Engineer: The target is a DUF4351 domain-containing protein from Cyanophyceae.

Target sequence: MPYITSIERRAMARGELQGRLESARENVIEVLKTRFEVVPQSMVEVINELNDLSVLKTLHRQAITIASLSDFQGFISSIRSEPEQS

Starting minibinder sequence: SDDDDGVIYPYDPEEAMAIRRMLERLEAIIEARSEALAASPEAGSPAGRREKRRLMRLLIRVLRLLLKLQAGRMSLERIRRKARRIARELQ

Modelled complex:
Amino acid sequence: MPYITSIERRAMARGELQGRLESARENVIEVLKTRFEVVPQSMVEVINELNDLSVLKTLHRQAITIASLSDFQGFISSIRSEPEQS
Amino acid sequence: SDDDDGVIYPYDPEEAMAIRRMLERLEAIIEARSEALAASPEAGSPAGRREKRRLMRLLIRVLRLLLKLQAGRMSLERIRRKARRIARELQ
Repeated sequence: MPYITSIERRAMARGELQGRLESARENVIEVLKTRFEVVPQSMVEVINELNDLSVLKTLHRQAITIASLSDFQGFISSIRSEPEQS
Repeated sequence: SDDDDGVIYPYDPEEAMAIRRMLERLEAIIEARSEALAASPEAGSPAGRREKRRLMRLLIRVLRLLLKLQAGRMSLERIRRKARRIARELQ
């Protein structure tokens, strides 16, 4: 492949990001399933909508250490909600 | 508006990246302090539990801003202003 256009390079970088996002989401979901057995589909859908690797990395740590699934739901709801003074 | 009116803000890429670096730095500071608190003899004390809750609330605010930045759902000026407030609360 002797050369790659600017558009092709951006498409490759975007594909790499998408793959990393998918892996990060899977990591969170797998920890939750391992610890709590039953994970609501609505929670899985919310995690799969997240598009930020730093946020997903933090959610992964929270999934490992959090006391209950209810607490995890509250955490993820808080980062997605915009309270009026936020 | 704070409520995501469906508005997507066109960002200057360099300015957006600088703001992302600032938010990631705040996240790292909060996490480092949370680790230091967890290792301290005061971790289980009432003051330690209060500080843990304070750090958690600040972390949530940083993560919320990261989501807004990634989605383009808040102006960079507003994100920077909110991040500066978090930085002051960490001092």

Analyst: All structures and binding changes discussed here are computed predictions, not measurements.

Engineer: What does Leu63Ala do? Leu63, on the binder's second helix, nestles among the target's Val55, Thr58, Phe75 and Ile79.

Analyst: It is predicted to be harmful, and the variant has no reliable placement on the target. Alanine is probably too short to fill this largely hydrophobic patch. The starting design remains the template.

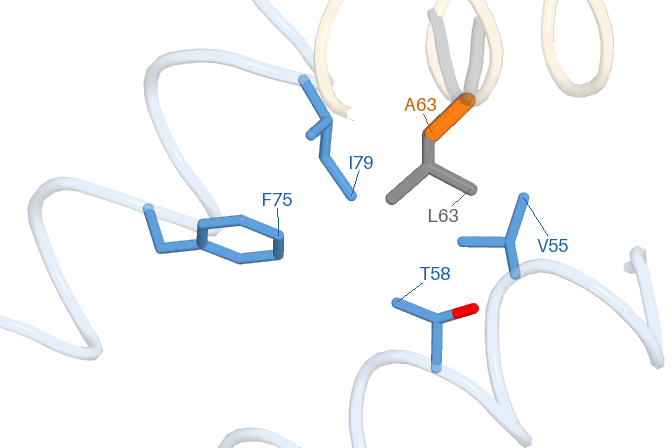
Leu63Ala overlaid on the template pose, with the old side chain gray, the new one orange, and target Val55, Thr58, Phe75 and Ile79 blue. Each close-up shows one of several predicted models, with close polar atoms joined by dashes; the text follows the consensus of the predictions, so the two can differ.

Engineer: On the first helix, Glu27 hydrogen-bonds to target Thr58. What about Glu27Leu?

Analyst: The modelled interface improves greatly, and this becomes the template. Leucine only grazes target Ser54 and Thr58, so new packing hardly explains the gain. The benefit may come from removing a charge that is costly to shield from water.

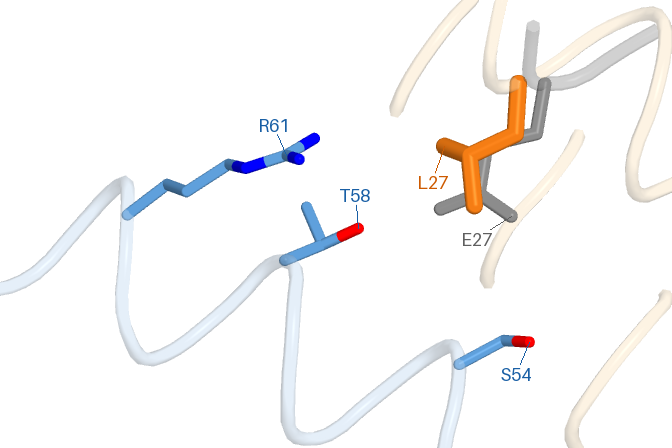
Glu27Leu beside target Ser54, Thr58 and Arg61.

Engineer: And Leu59Met, where the second helix rests against target Thr58 and Phe75?

Analyst: That is predicted to be deleterious, so leucine stays. Methionine reaches the same two residues, which leaves the loss unexplained, though its more flexible chain may cost more to hold still.

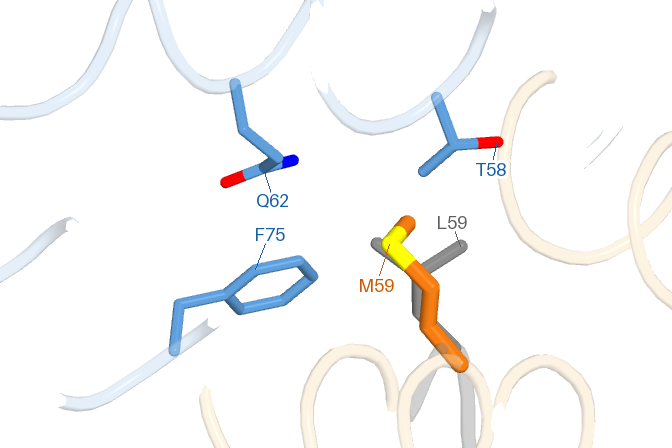
Leu59Met with target Thr58, Gln62 and Phe75.

Engineer: The new Leu27 only brushes target Ser54 and Thr58. How does Leu27Tyr fare?

Analyst: It is predicted to be severely damaging and is dropped. No dependable binding arrangement emerges. The site seems to suit a moderate aliphatic side chain better than a bulky ring with a polar tip.

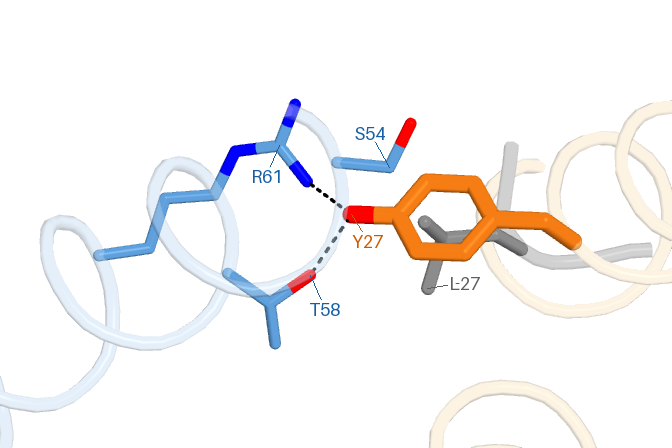
Leu27Tyr near target Ser54, Thr58 and Arg61.

Engineer: Glu31, on the first helix, hydrogen-bonds to target Thr58 and lies against Arg61, forming a salt bridge. What follows from Glu31Lys?

Analyst: The replacement is predicted to destabilize the complex strongly, and the template keeps glutamate. The binder's position becomes uncertain, plausibly because attraction to target Arg61 turns into repulsion.

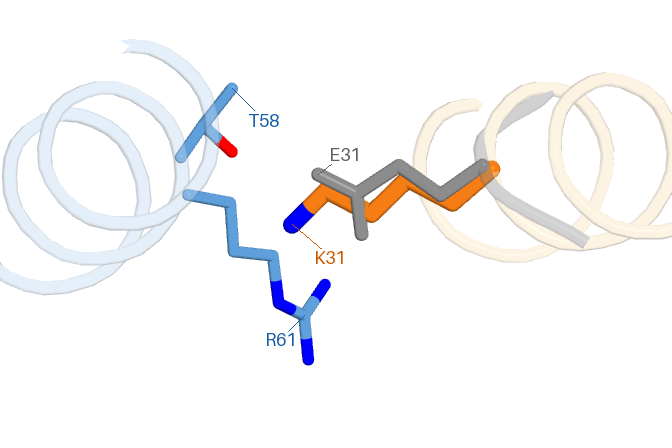
Glu31Lys overlaid on the template pose, with target Thr58 and Arg61.

Engineer: Pro13Glu/Ala28Arg changes two first-helix residues with no consistent target contact. What happens?

Analyst: The pair is predicted to be helpful, and both join the template. Neither new residue holds a steady contact, so the interface offers no explanation. An effect on the binder's helix or overall charge is possible, but neither replacement can be credited alone.

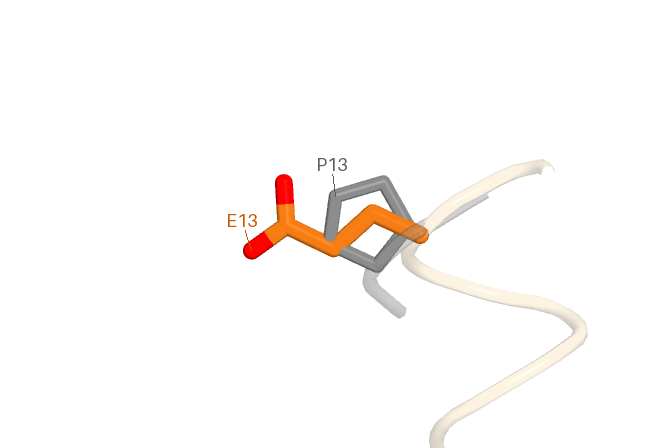
Pro13Glu, with no target residue near enough to draw.

Engineer: On the second helix, Leu67 sits against target Leu50, Val55 and Ile79. What does Leu67Phe give?

Analyst: The modelled interface deteriorates sharply, so leucine is retained. Phenylalanine keeps target Leu50 but loses Val55 and Ile79. It is hydrophobic too, but its rigid ring apparently cannot settle where the branched leucine does.

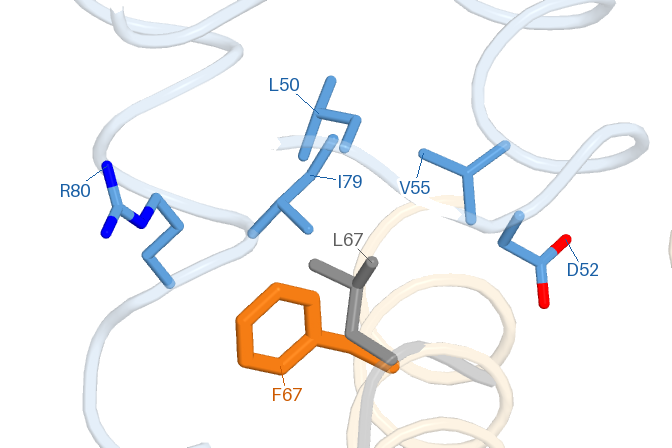
Leu67Phe among target Leu50, Asp52, Val55, Ile79 and Arg80.

Engineer: Consider Asp3Val/Leu63Ser/Leu66Glu/Gln70Ile. Asp3 is in a loop without a steady target partner. On the second helix, Leu63 fills the target's hydrophobic patch, Leu66 touches its Val55, and Gln70 meets its Asn51 and Asp52.

Analyst: Together they are predicted to be very harmful, and none is kept. The variant cannot be placed reliably. Putting polar groups in place of two packing leucines is a likely cause, although the individual effects cannot be separated.

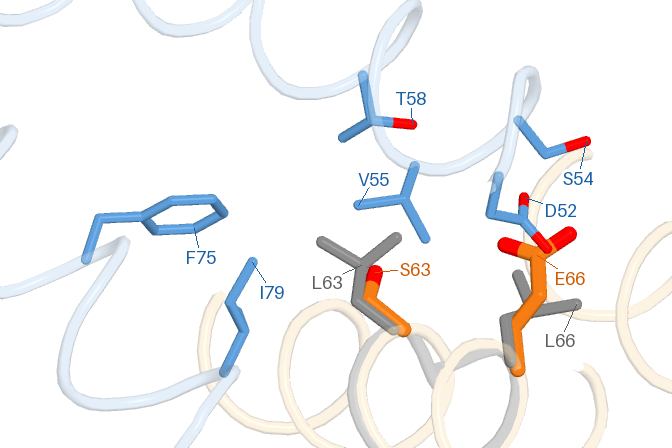
Leu63Ser and Leu66Glu overlaid on the template pose, with target Asp52, Val55, Thr58, Phe75 and Ile79.

Engineer: What about Glu24Gln/Glu31Arg/Leu59Tyr/Leu66Pro? On the first helix, Glu24 hydrogen-bonds to target Ser54, while Glu31 engages target Thr58 and Arg61. Leu59 contacts target Thr58 and Phe75, and Leu66 covers target Val55.

Analyst: This set is predicted to be highly deleterious and is discarded. It yields no trustworthy bound structure. Proline could disrupt the second helix and arginine could repel target Arg61, but the blame cannot be assigned to one replacement.

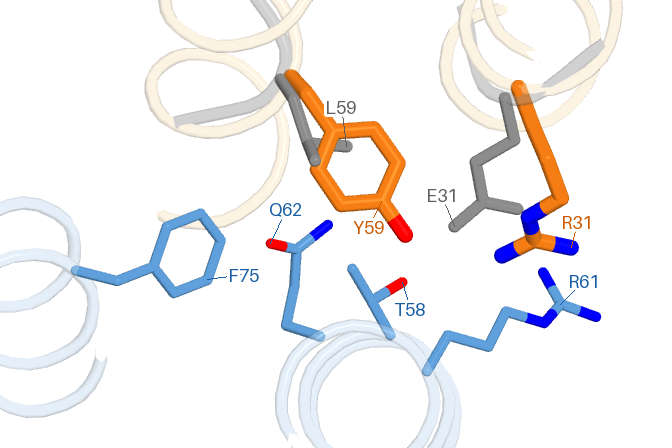
Leu59Tyr and Glu31Arg overlaid on the template pose, with target Thr58, Arg61, Gln62 and Phe75.

Engineer: Met74, in a binder loop, just skims target Glu82. How does Met74Asn turn out?

Analyst: It is predicted to destabilize the complex greatly, so methionine stays. The binding arrangement becomes uncertain, which so faint a contact does not explain. Perhaps methionine supports the binder's own fold.

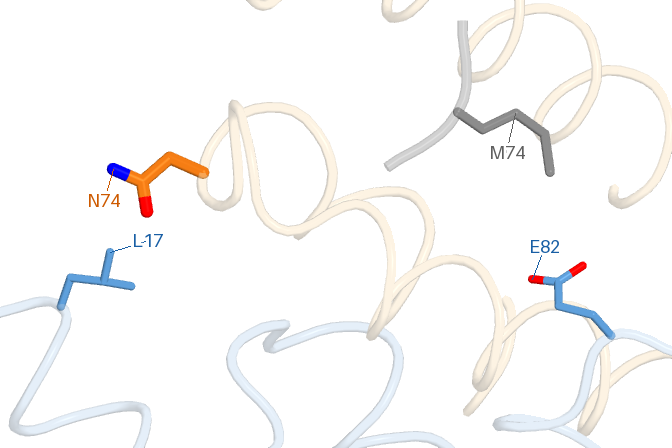
Met74Asn overlaid on the template pose, with target Leu17 and Glu82.

Engineer: Arg64, on the second helix, hydrogen-bonds to the backbone of target Ser78 and Ser81 and leans on Ile79 and Pro83. What is the effect of Arg64Glu?

Analyst: It is predicted to be very damaging, and the template is unchanged. No convincing placement remains. Arginine can donate hydrogen bonds to backbone carbonyls at the end of the target helix, whereas glutamate cannot, so an anchor is probably lost.

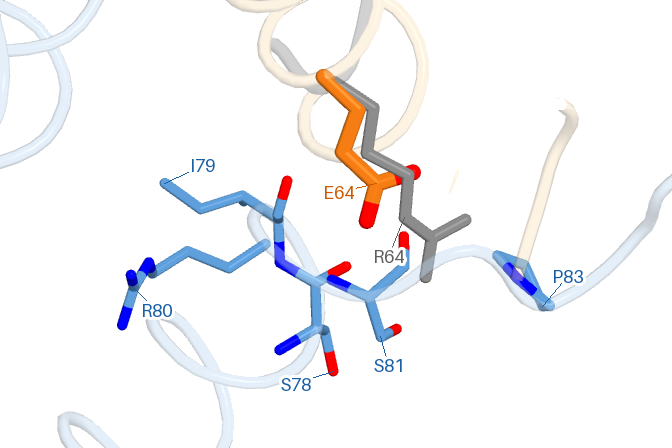
Arg64Glu overlaid on the template pose, with target Ser78, Ile79, Arg80, Ser81 and Pro83.

Engineer: And Leu66His, replacing the leucine against target Val55?

Analyst: The modelled interface deteriorates, and the variant is set aside. Histidine still touches target Val55, adds Asp52 and Ser54, and hydrogen-bonds to Asp52. Those additions may not compensate for giving the valine a more polar neighbour.

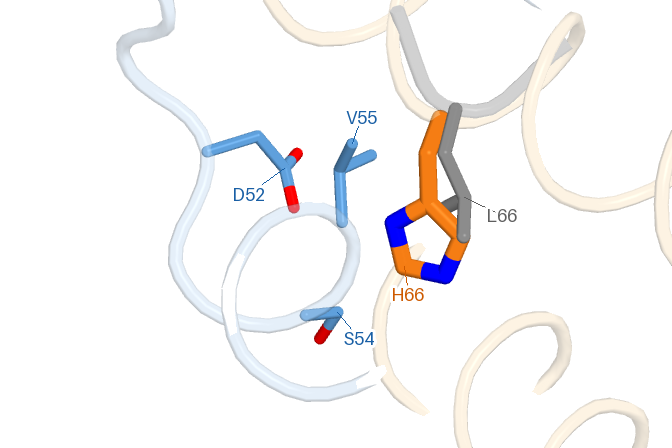
Leu66His beside target Asp52, Ser54 and Val55.

Engineer: How does Leu59Met fare now that the template carries Pro13Glu/Ala28Arg? The leucine still contacts target Thr58 and Phe75.

Analyst: Again it is predicted to be harmful and is left out. Methionine keeps both partners, and binder Leu27 now settles against target Thr58. The contacts give no clear cause, but the repeat suggests a preference for leucine's shape.

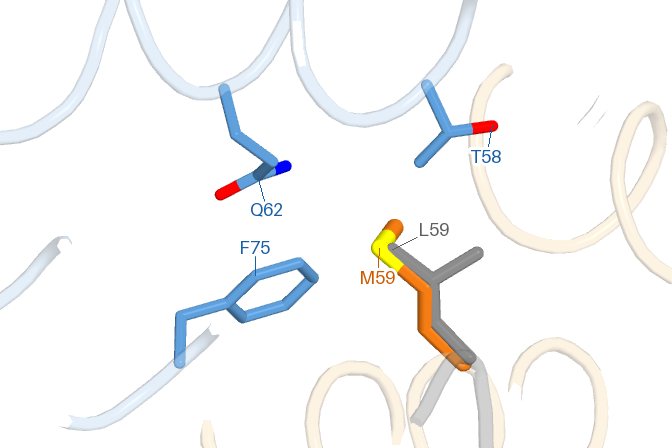
Leu59Met near target Thr58, Gln62 and Phe75.

Engineer: What does Leu63Phe do, where leucine meets target Val55, Thr58, Phe75 and Ile79?

Analyst: It is predicted to be strongly deleterious, so Leu63 remains. The ring keeps those partners and reaches the target's Leu59. Binder Glu31 and Leu59 gain packing against target Thr58 and Gln62, respectively, but binder Arg64 and Leu67 both lose target Ile79. The extra bulk probably levers that part of the helix away. With alanine also unfavorable, the site appears selective for size.

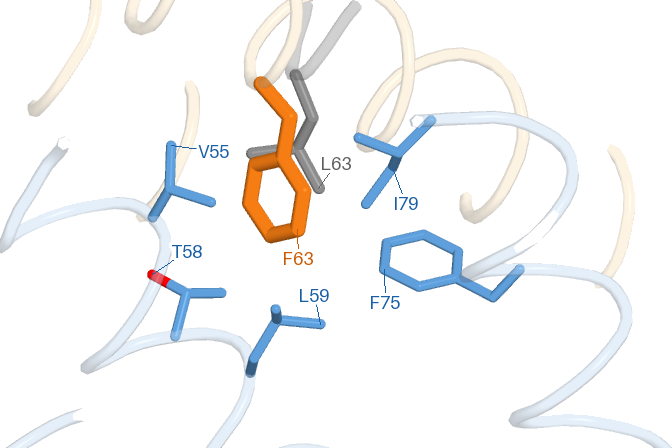
Leu63Phe among target Val55, Thr58, Leu59, Phe75 and Ile79.

Engineer: Leu69, on the second helix, has no lasting target contact. What about Leu69Tyr?

Analyst: This is predicted to be beneficial and enters the template. Tyrosine lies against target Tyr3. Binder Tyr11 also meets that residue and hydrogen-bonds to the backbone of target Ile4, while binder Glu13 touches target Thr5. The larger aromatic side chain may help recruit the target's N-terminal segment.

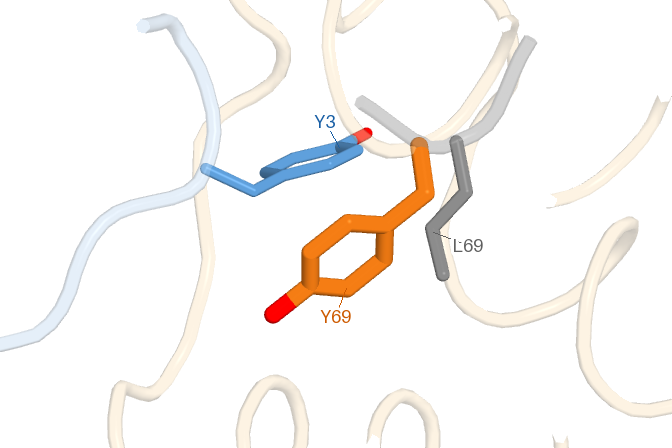
Leu69Tyr with target Tyr3.

Engineer: Nearby, Ala71 makes glancing contact with target Pro2. How does Ala71Phe compare?

Analyst: It is predicted to destabilize the complex, so alanine is kept. The binder adopts a different pose, in which phenylalanine has no steady target partner. The ring may not fit the previous arrangement.

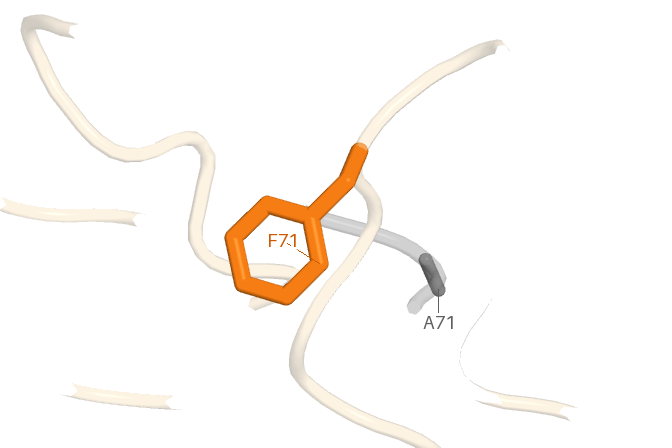
Ala71Phe, with the old binder overlaid on the new pose and no target residue near enough to draw.

Engineer: Take Glu31His/Ser34Met/Ala39Arg/Arg80Glu. Glu31 hydrogen-bonds to target Thr58 and forms a salt bridge with Arg61. The binder's Ser34 and Ala39, on the first helix, and Arg80, on the third, lack steady target contacts.

Analyst: The combination is predicted to be advantageous and becomes the template. His31 rests against target Thr58 and Arg61, Met34 grazes target Gln62, and the other two remain without partners. The pose shifts, and binder Tyr11 and Glu13 release the target's N-terminal segment. Mostly uncharged, histidine may avoid the repulsion suspected for lysine, but no single replacement can claim the gain.

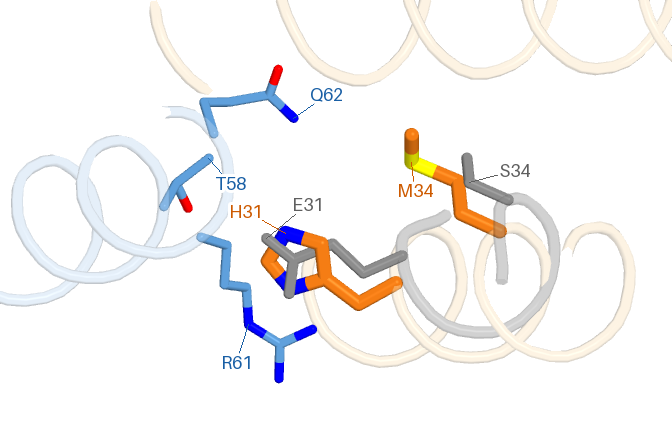
Glu31His and Ser34Met with target Thr58, Arg61 and Gln62.

Engineer: Leu66 still covers target Val55. What happens with Leu66Lys?

Analyst: The modelled interface deteriorates greatly, and leucine stays. Lysine keeps target Val55, forms a salt bridge with Asp52 and hydrogen-bonds to Ser54, while binder His31 gains hydrogen bonds to target Thr58 and Arg61. However, binder Arg20 loses its own links to Asp52 and Ser54. Lysine seems merely to take over existing partners while putting charge beside a hydrophobic contact.

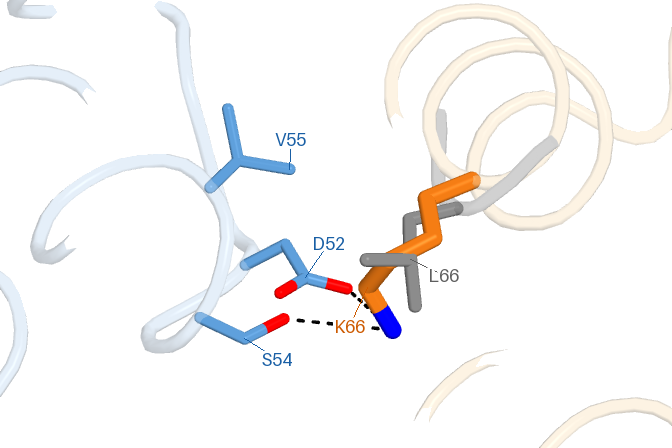
Leu66Lys beside target Asp52, Ser54 and Val55.

Engineer: And Ile60Ser/Leu67Lys/Lys68Asn/Gln70Pro, all on the second helix? Ile60 contacts target Phe75, Ser78 and Ile79, and Leu67 contacts target Val55, Ile79 and Arg80. Lys68 brushes target Glu82, and Gln70 meets target Asn51.

Analyst: The variant is predicted to be severely harmful and is not adopted. Its position on the target is unresolved. Losing two hydrophobic side chains probably undermines the packing, and proline may distort the helix, though their shares are unknown.

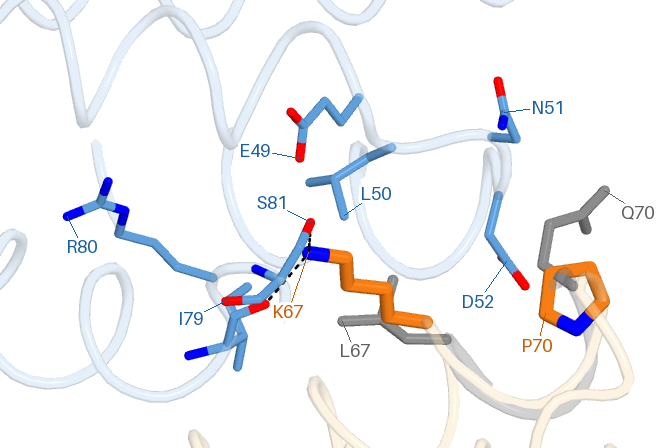
Leu67Lys and Gln70Pro near target Leu50, Asn51, Asp52, Ile79 and Arg80.

Engineer: Which design comes out best overall?

Analyst: The one carrying Pro13Glu/Glu27Leu/Ala28Arg/Glu31His/Ser34Met/Ala39Arg/Leu69Tyr/Arg80Glu. Its modelled interface improves greatly over the start and is predicted with confidence.

Final sequence: SDDDDGVIYPYDEEEAMAIRRMLERLLRIIHARMEALARSPEAGSPAGRREKRRLMRLLIRVLRLLLKYQAGRMSLERIERKARRIARELQ

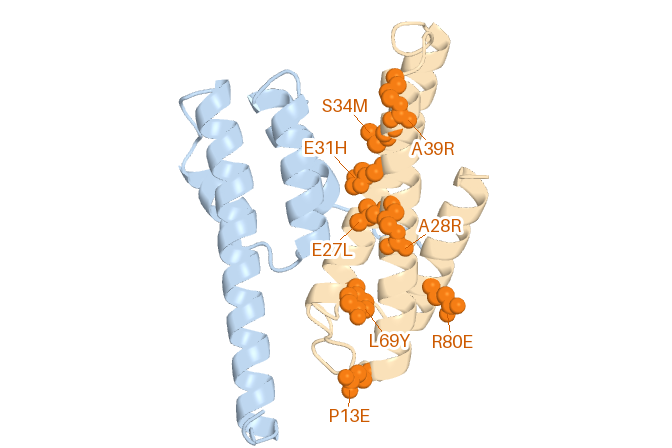
The final complex, with the target pale blue, the binder pale orange, and side chains that differ from the start as orange spheres.

Engineer: What does this target want from a binder?

Analyst: The predictions favor a hydrophobic helix face, made of binder Met56, Leu59, Ile60, Leu63, Leu66 and Leu67, over target Val55, Thr58, Phe75 and Ile79. Leucine is preferred to every alternative tried at 59, 63, 66 and 67, while Met56 and Ile60 are never varied alone.

Around that core, they favor binder Arg64 as a hydrogen-bond donor to the target backbone. Binder Arg20 and Glu24 supply polar partners for the target's Asp52 and Ser54 region, Gln70 meets target Asn51, and His31 and Glu35 engage target Arg61. Leucine at binder position 27, tyrosine at 69 and methionine at 74 are also favored, despite lying outside the main contacts.

The predictions argue against shrinking binder position 63, placing aromatic rings at 27, 63, 67 or 71, or introducing positive charge at 31, negative charge at 64 or polar side chains at 66. They favor preserving the close aliphatic fit over adding contacts that displace a neighbour's.